Designing an antibody Fv against a DUF4351 domain-containing protein

A tryptophan on a helix is the landmark of this site, a broad aromatic surface in the company of several acidic residues and an arginine. It belongs to the target, a DUF4351 domain-containing protein from Pseudomonadota, shown here as what may be a single domain. All structures and binding effects below are computed predictions, and none should be taken as an experimental result.

Target sequence: MLAERVQIWVKPWIEQGLLQGRREGASLLLCTLLRRRFGDLPEWADARLNAADEAQLGHWADRVLDAPTLDAVFAAPPQGEAGA

Starting binder: VH: QVQLTESGPGLVAPSQSLSITCTVSGFSLTTESDHWVRQPPGKGLEWLVVILPDDDPYYNSALKSRLSISKDNSKSQVFLKMNSLQTDDTAMYYCARGHDMDYWGQGTTLTVSS VL: DIELTQSPATLSVTPGDSVSLSCRASQSVRKSLHWYQQKSHESPRLLIKYASKLMSGIPSRFSGSGSGTDFTLSINSVETEDFGMYFCQQGKAFPYTFGGGTKLEIK

Computed backbone of the complex, before any changes:
Amino acid sequence: MLAERVQIWVKPWIEQGLLQGRREGASLLLCTLLRRRFGDLPEWADARLNAADEAQLGHWADRVLDAPTLDAVFAAPPQGEAGA
Amino acid sequence: QVQLTESGPGLVAPSQSLSITCTVSGFSLTTESDHWVRQPPGKGLEWLVVILPDDDPYYNSALKSRLSISKDNSKSQVFLKMNSLQTDDTAMYYCARGHDMDYWGQGTTLTVSS
Amino acid sequence: DIELTQSPATLSVTPGDSVSLSCRASQSVRKSLHWYQQKSHESPRLLIKYASKLMSGIPSRFSGSGSGTDFTLSINSVETEDFGMYFCQQGKAFPYTFGGGTKLEIK
């Protein structure tokens, strides 16, 4: 009974923490890869990594290994994008 | 192969607005940012603004109230507008490619004079 | 804004001399400090990015060093084509800023 009540109250916090942890982990890994490829990141790039949701981070991660430049990693989503 | 070319009005009266265009080739504005930098005659360089590939702009805060930037990716053109021109806005205006600013145009001269 | 102070303002040398140009930032820019050359009536040309990374096509007599706030551009055995203006630029934070420049001129 008490354990069930704690589970009900704590479970939403655990789930939110896991979602935030996944986003933060993705951001950290992407930042590490970006620094290895392009060197020190400007503050605008750090700010984008810190503010992006997991979907956006995933989109940029798909590019990080192949993009020729830092700017190209942050290119607009592919919808409506000509084959650049 | 990478090329940037600035074009503008050359001479403008005080209090009027400037509109200058950067036309690019050899790269895509959907993958590279474009910066504007100016240089008054005989003086140093002042960074003005960048537009990122996703159209997000960042302005020099000292000039933000007077600047606007936009682009047309399909035409490979970036547009800079500056309002309320004064004589100390007289300068060479350059556009430059990407975070590294590794390619620059030849520049276009703006003279603000009556 | 991050201020960059270049010194000296003018450096008069004879071809064959080796020189060092200084750039000091008002706060740490880590390695995000870049060097440009500008000859008369030309656009700036990127020489070195990230303090020490020489751009393709730039002669190896150019080198850069430093981190944080103190940076140096070195030219080993200046050639006549090297005379002109040199600017440092920080790329850490907007607004990007440039130093006031060092004029390298023939003695």

Numbering runs sequentially along each chain, without an antibody scheme, and binder residues are marked VH or VL. At the start, VH Leu52, VH Tyr58 and VL Phe94 gather around target Trp44, while VH Asp54 and VH Asp56 form salt bridges with target Arg48. All three VH binding loops (CDRs) meet target Asp71, and VL reaches target Asp40 and Glu43. Each step alters the running best, initially this design.

The first step, VH Glu32→Val/VL Tyr96→Thr, gives a worse predicted binder. VH Glu32, in CDR-H1, hydrogen-bonds to target Thr69 but lies near the like charge of target Asp71. VL Tyr96, in CDR-L3, grazes target Pro42 and Trp44. Valine removes both the charge and the side chain's hydrogen-bonding ability, but the variant cannot be placed reliably, and neither change can be singled out.

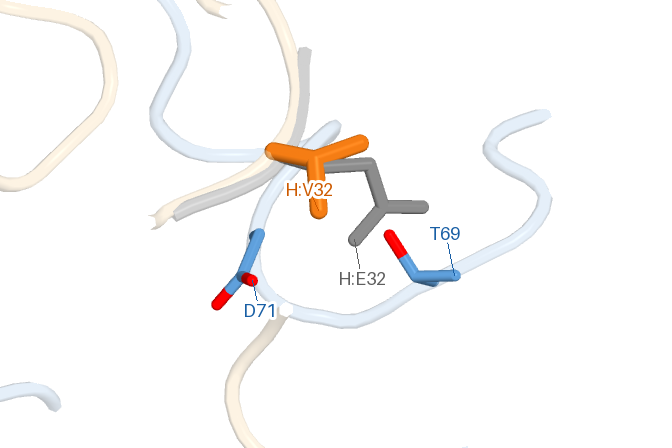
VH Glu32→Val, with the old side chain in gray, the new one in orange, and target Thr69 and Asp71 in blue. The close-ups each come from a single predicted structure, whose polar contacts are dashed; the discussion ignores those that don't recur across predictions.

Predicted binding with VH Leu52→Val worsens sharply. This CDR-H2 leucine rests against target Trp44, and the variant has no dependable binding geometry. Valine is also hydrophobic but one carbon shorter, so reach and shape probably matter against the tryptophan ring.

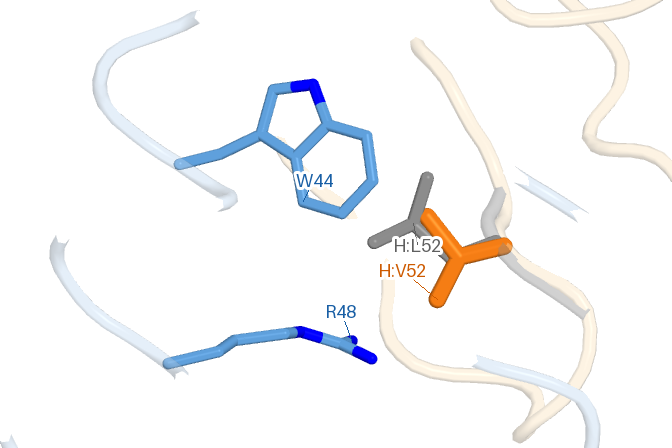
VH Leu52→Val, overlaid on the earlier design's pose, beside target Trp44 and Arg48.

With VH Thr31→Pro/VH Pro53→Leu, the binder is expected to bind less avidly. VH Thr31 shares a backbone hydrogen bond with target Ala72, and VH Pro53 lies against target Asp71 and Ala75. Proline restricts the backbone, so adding one and removing another could reshape both loops, though the new contacts are too uncertain to read.

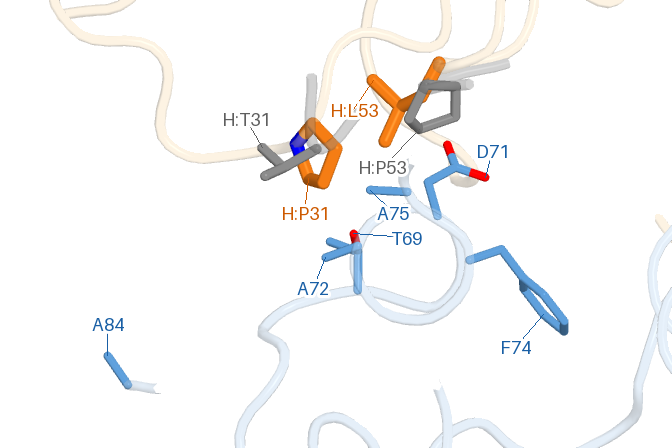
VH Thr31→Pro/VH Pro53→Leu near target Thr69, Asp71, Ala72, Phe74 and Ala75.

For VH Pro53→Leu/VL Phe94→Leu, the direction of modelled binding is steeply downward. Alongside the same proline replacement, CDR-L3 gives up the aromatic ring that meets target Trp44. No trustworthy complex emerges. Leucine may match the flat indole less well, but that change is not tested alone.

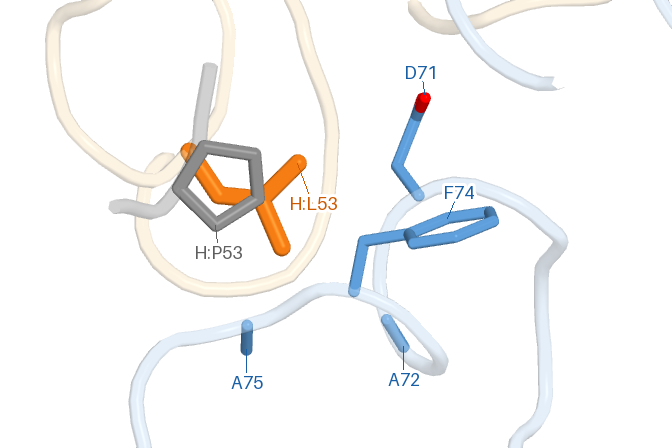
VH Pro53→Leu with target Asp71, Ala72, Phe74 and Ala75.

Predicted affinity for the VH Asp54→Asn/VL Lys31→Arg variant goes far down. Neutral asparagine cannot keep the salt bridge to target Arg48. VL Lys31, in CDR-L1, has a backbone hydrogen bond with target Asp40, which arginine could in principle retain. The lost charge is a plausible cause, but the changes come together and the variant's placement is unclear.

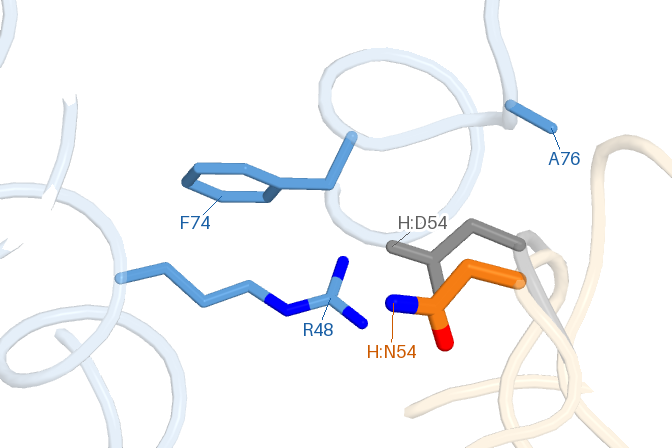
VH Asp54→Asn beside target Arg48, Phe74 and Ala76.

VH His99→Tyr makes a much worse binder in the model. This CDR-H3 histidine nestles against target Pro42 and Leu70 and has a backbone hydrogen bond with target Asp71. The larger tyrosine may not fit there, although no reliable structure is available to check.

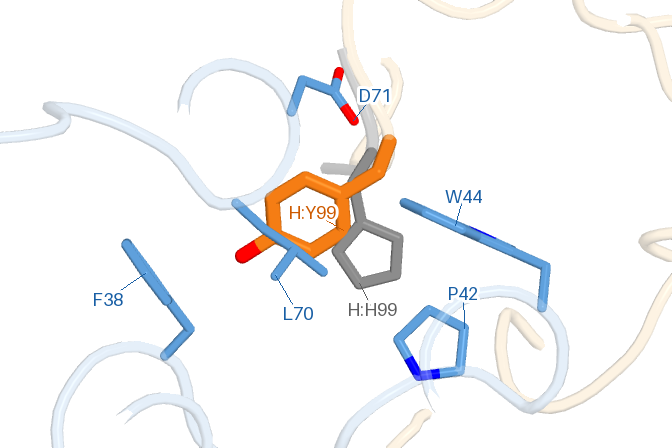
VH His99→Tyr among target Phe38, Pro42, Trp44, Leu70 and Asp71.

Computed binding with VH Tyr58→Ile/VL Lys31→Tyr worsens. VH Tyr58, in CDR-H2, leans on target Trp44, whereas isoleucine finds no consistent partner. The new VL tyrosine only brushes target Asp40, without the former backbone hydrogen bond. VL Arg30 now presses against that aspartate and VL Ser32 hydrogen-bonds to it, apparently too little to cover the losses.

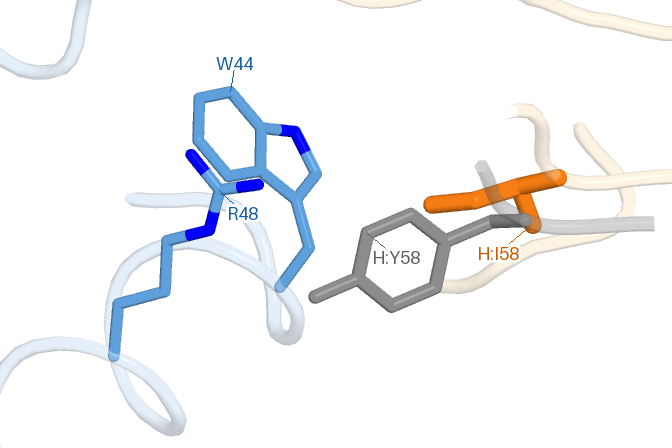
VH Tyr58→Ile with target Trp44 and Arg48.

With VH His99→Lys, the binder is predicted to bind far less avidly. A flexible, charged chain replaces the ring lying against target Pro42 and Leu70, and the complex becomes uncertain. Taken with the tyrosine result, this suggests that the spot suits histidine's compact shape.

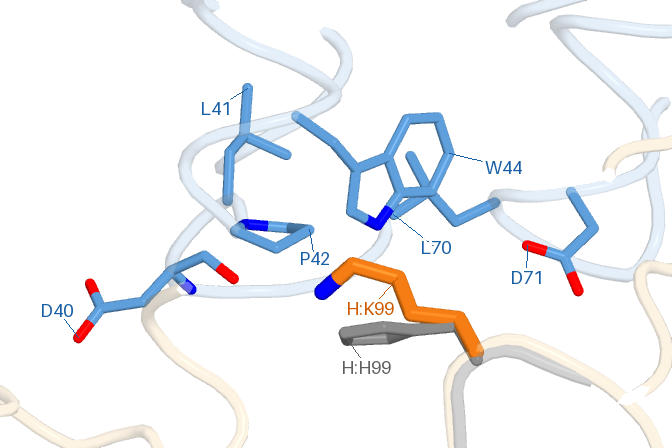
VH His99→Lys, overlaid on the earlier design's pose, near target Asp40, Pro42, Trp44, Leu70 and Asp71.

For VH Thr30→Lys/VL Ser32→Tyr, predicted binding moves strongly downward. Both original residues are peripheral, the threonine just reaching target Ala75 and the serine target Asp40. Larger side chains might crowd these edges, but such faint contacts do not explain the loss, and the variant has no well-defined position.

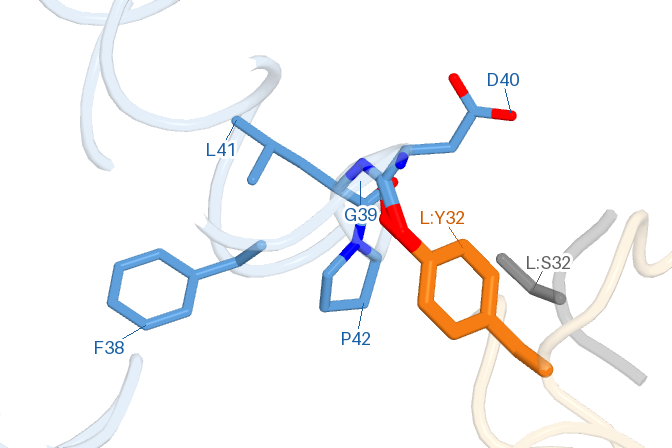
VL Ser32→Tyr beside the target stretch from Phe38 to Pro42.

Predicted affinity for the VH Leu52→Pro/VL Phe94→Arg variant drops steeply. Two hydrophobic partners of target Trp44 go at once, and no convincing complex remains. Proline may distort CDR-H2, while arginine brings a charge that is costly to bury.

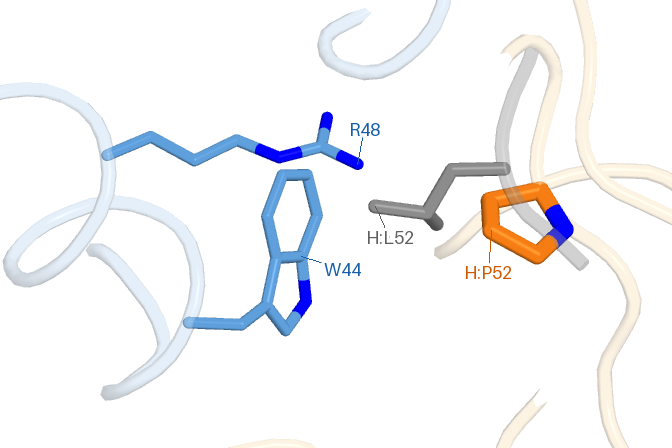
VH Leu52→Pro near target Trp44 and Arg48.

VH Ser28→Pro/VH Pro53→Thr yields a better predicted binder, which becomes the running best. VH Thr53 keeps proline's packing against target Asp71 and Ala75, adds hydrogen bonds to their backbones, and bonds through its own backbone to that of target Ala76. A small hydroxyl-bearing residue seems well suited to this exposed main chain. VH position 28 has no lasting target contact in either form, but could contribute through loop shape.

Elsewhere, VH Tyr58 trades its packing against target Trp44 for a hydrogen bond to target Arg48, and VH Thr31 loses its bond with target Ala72. VL Arg30 and VL Ser32 gain contacts with target Asp40.

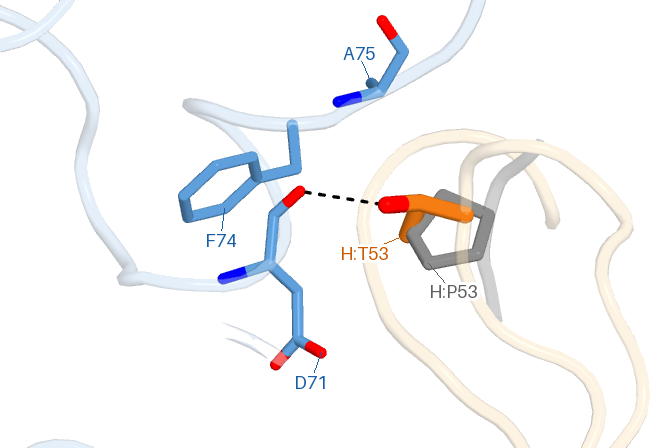
VH Pro53→Thr with target Asp71, Phe74 and Ala75.

Modelled binding with VH Ser33→Ala/VH Thr53→Pro worsens greatly. In CDR-H1, alanine retains the backbone hydrogen bond with target Asp71 but lacks serine's side-chain bond. The restored proline still touches target Asp71 and Ala75 without threonine's hydrogen bonds. These polar losses probably explain the fall, though their shares cannot be separated.

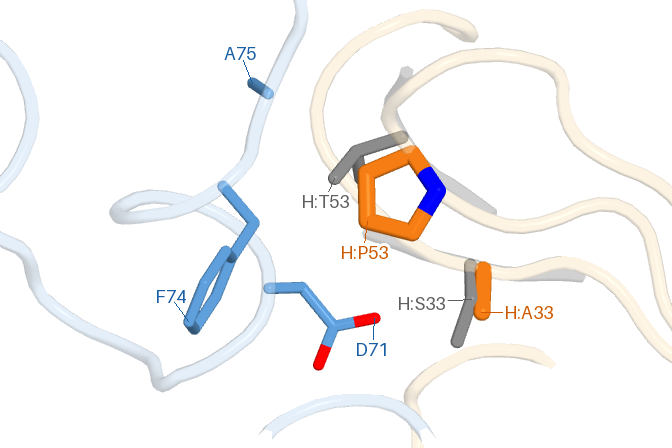
VH Ser33→Ala/VH Thr53→Pro beside target Asp71, Phe74 and Ala75.

With VH Glu32→His, the binder is expected to bind more avidly, and the change is carried forward. In the preceding design, the glutamate sits against target Asp71, putting negative charges together. Histidine rests on target Thr69 instead, so relief of repulsion is a likely reason. VH Thr31 gains a backbone hydrogen bond with target Thr69 and packing against target Ala72. The predicted gain comes despite lost hydrogen bonds from VH Thr53, VH Tyr58 and VL Ser32 to target Ala76, Arg48 and Asp40, respectively.

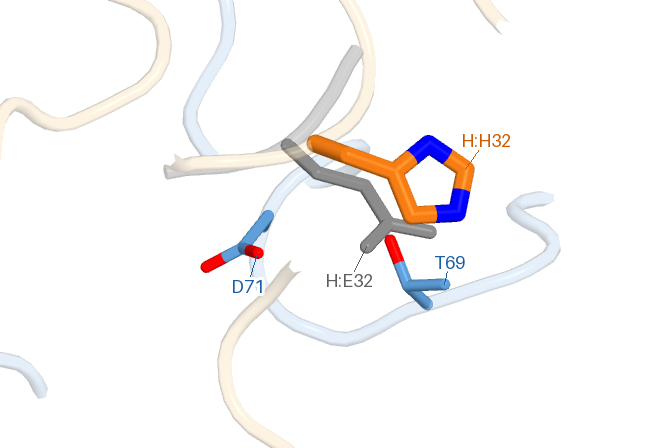
VH Glu32→His near target Thr69 and Asp71.

For VH Ser33→Phe, predicted binding shows no clear move either way. Phenylalanine gives up the side-chain hydrogen bond to target Asp71, keeps the backbone one, and lies against target Trp44 and Asp71. VH Leu52 now touches target Arg48, and VH His99 leaves target Pro42 for closer contact with target Asp71. Gains and losses seem to cancel, so the running best keeps its serine.

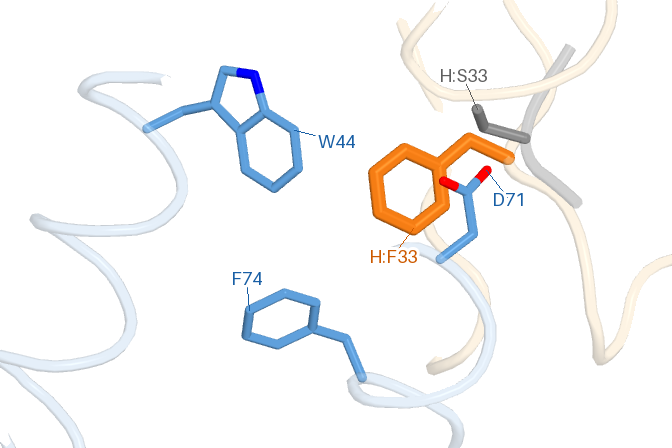
VH Ser33→Phe with target Trp44, Asp71 and Phe74.

Predicted affinity for the VH Ser33→Phe/VL Gly91→Asn variant goes up, and both changes join the running best. Phenylalanine again spans target Trp44 and Asp71, while the CDR-L3 asparagine, like the glycine before it, only skims target Pro42. VL Tyr96 gains a hydrogen bond to target Trp44, and VH Thr53 one to the backbone of target Phe74. VH Thr31 and VH His32 lose their contacts with target Thr69, and VL Lys92 its packing against target Glu43.

Since phenylalanine alone makes little difference, the comparison points to VL Asn91, at least in this pairing. Its own contact does not explain the gain, and it may act by settling its loop.

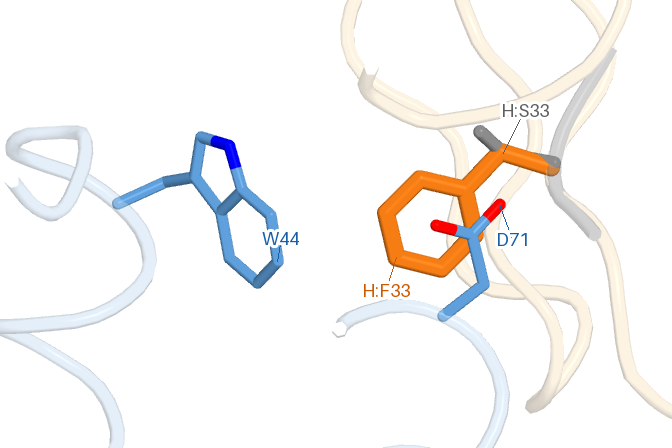
VH Ser33→Phe beside target Trp44 and Asp71.

VH Phe33→Glu/VH Tyr58→Thr produces a far worse binder by prediction. Glutamate gives up the packing against target Trp44 and places a negative charge beside target Asp71. Threonine loses tyrosine's light touch on target Trp44 and Arg48, and the bond from VH Thr53 to target Phe74 disappears, although VL Ser32 regains its bond to target Asp40. Repulsion would fit the lesson of VH Glu32→His, but either change could contribute.

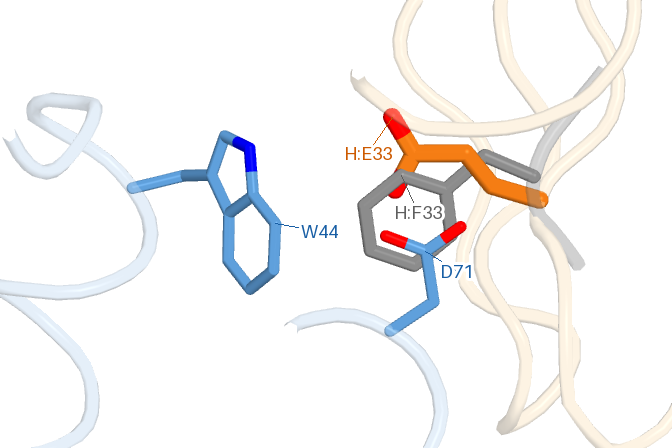
VH Phe33→Glu near target Trp44 and Asp71.

Computed binding with VH Tyr58→Phe roughly holds, and the running best is unchanged. By now the tyrosine only grazes target Trp44 and Arg48, and phenylalanine keeps a faint contact with the arginine. The hydroxyl appears dispensable in this setting.

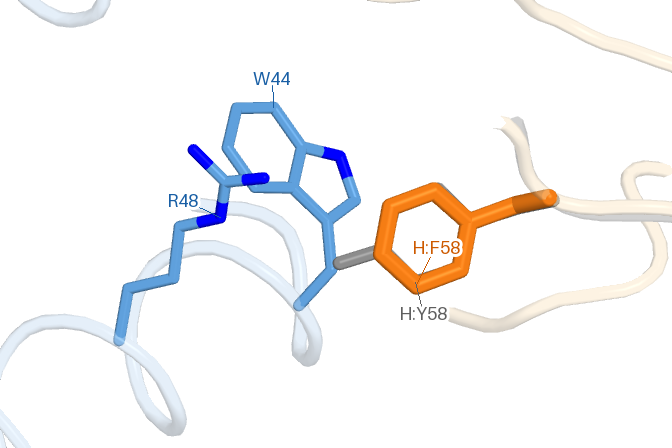
VH Tyr58→Phe with target Trp44 and Arg48.

With VH Thr53→Arg/VL Phe94→Tyr, the binder is predicted to bind much less avidly. VH Thr53 hydrogen-bonds to the backbone of target Asp71, Phe74 and Ala75, a close fit that a long arginine would probably disrupt. Tyrosine adds a hydroxyl to the ring facing target Trp44. The variant cannot be positioned with confidence, so the cause stays unresolved and neither change is kept.

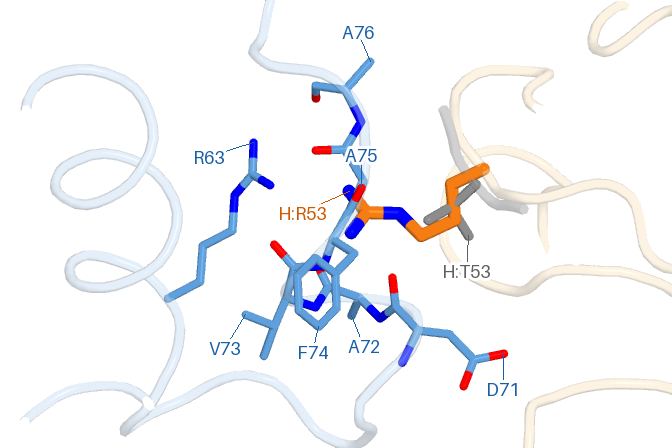
VH Thr53→Arg, overlaid on the earlier design's pose, near target Arg63 and Asp71 through Ala76.

The best design overall carries VH Ser28→Pro/VH Glu32→His/VH Ser33→Phe/VH Pro53→Thr/VL Gly91→Asn. It is predicted to bind far better than the starting design, and its interface is modelled with confidence.

Final binder: VH: QVQLTESGPGLVAPSQSLSITCTVSGFPLTTHFDHWVRQPPGKGLEWLVVILTDDDPYYNSALKSRLSISKDNSKSQVFLKMNSLQTDDTAMYYCARGHDMDYWGQGTTLTVSS VL: DIELTQSPATLSVTPGDSVSLSCRASQSVRKSLHWYQQKSHESPRLLIKYASKLMSGIPSRFSGSGSGTDFTLSINSVETEDFGMYFCQQNKAFPYTFGGGTKLEIK

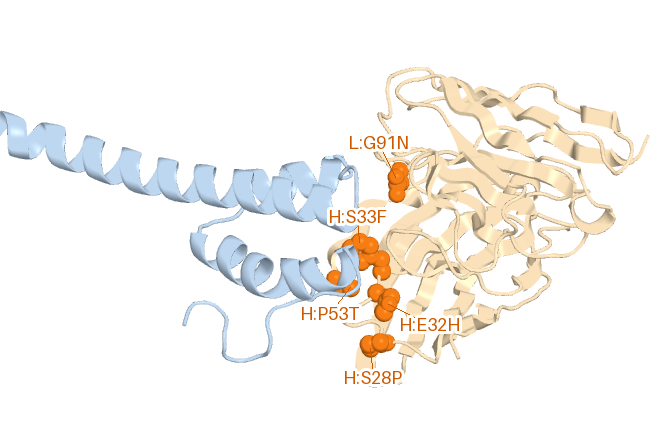
The whole final complex, with the target in pale blue, the binder in pale orange, and side chains that differ from the start as orange spheres.

The predictions favor a binder that surrounds target Trp44 with well-fitting hydrophobic and aromatic side chains: VH Leu52, VL Phe94 and VH Phe33, the last paired with VL Asn91, plus a hydrogen bond from VL Tyr96. Around target Asp71 they favor a small hydrogen-bonding residue at VH position 53, histidine over glutamate at VH position 32, and the compact VH His99 against target Pro42 and Leu70. Acidic VH Asp54 and VH Asp56 complement target Arg48. On the VL side, Arg30, Lys31 and Tyr50 meet target Asp40, and Lys92 and Ala93 meet target Glu43, through packing and backbone hydrogen bonds.

The clearest things to avoid are shortening VH Leu52 and replacing VH His99 with tyrosine or lysine. Paired changes also argue, less directly, against placing an acid at VH position 33, neutralizing VH Asp54, putting a large residue at VH position 53, replacing VL Phe94, or removing the aromatic ring at VH position 58.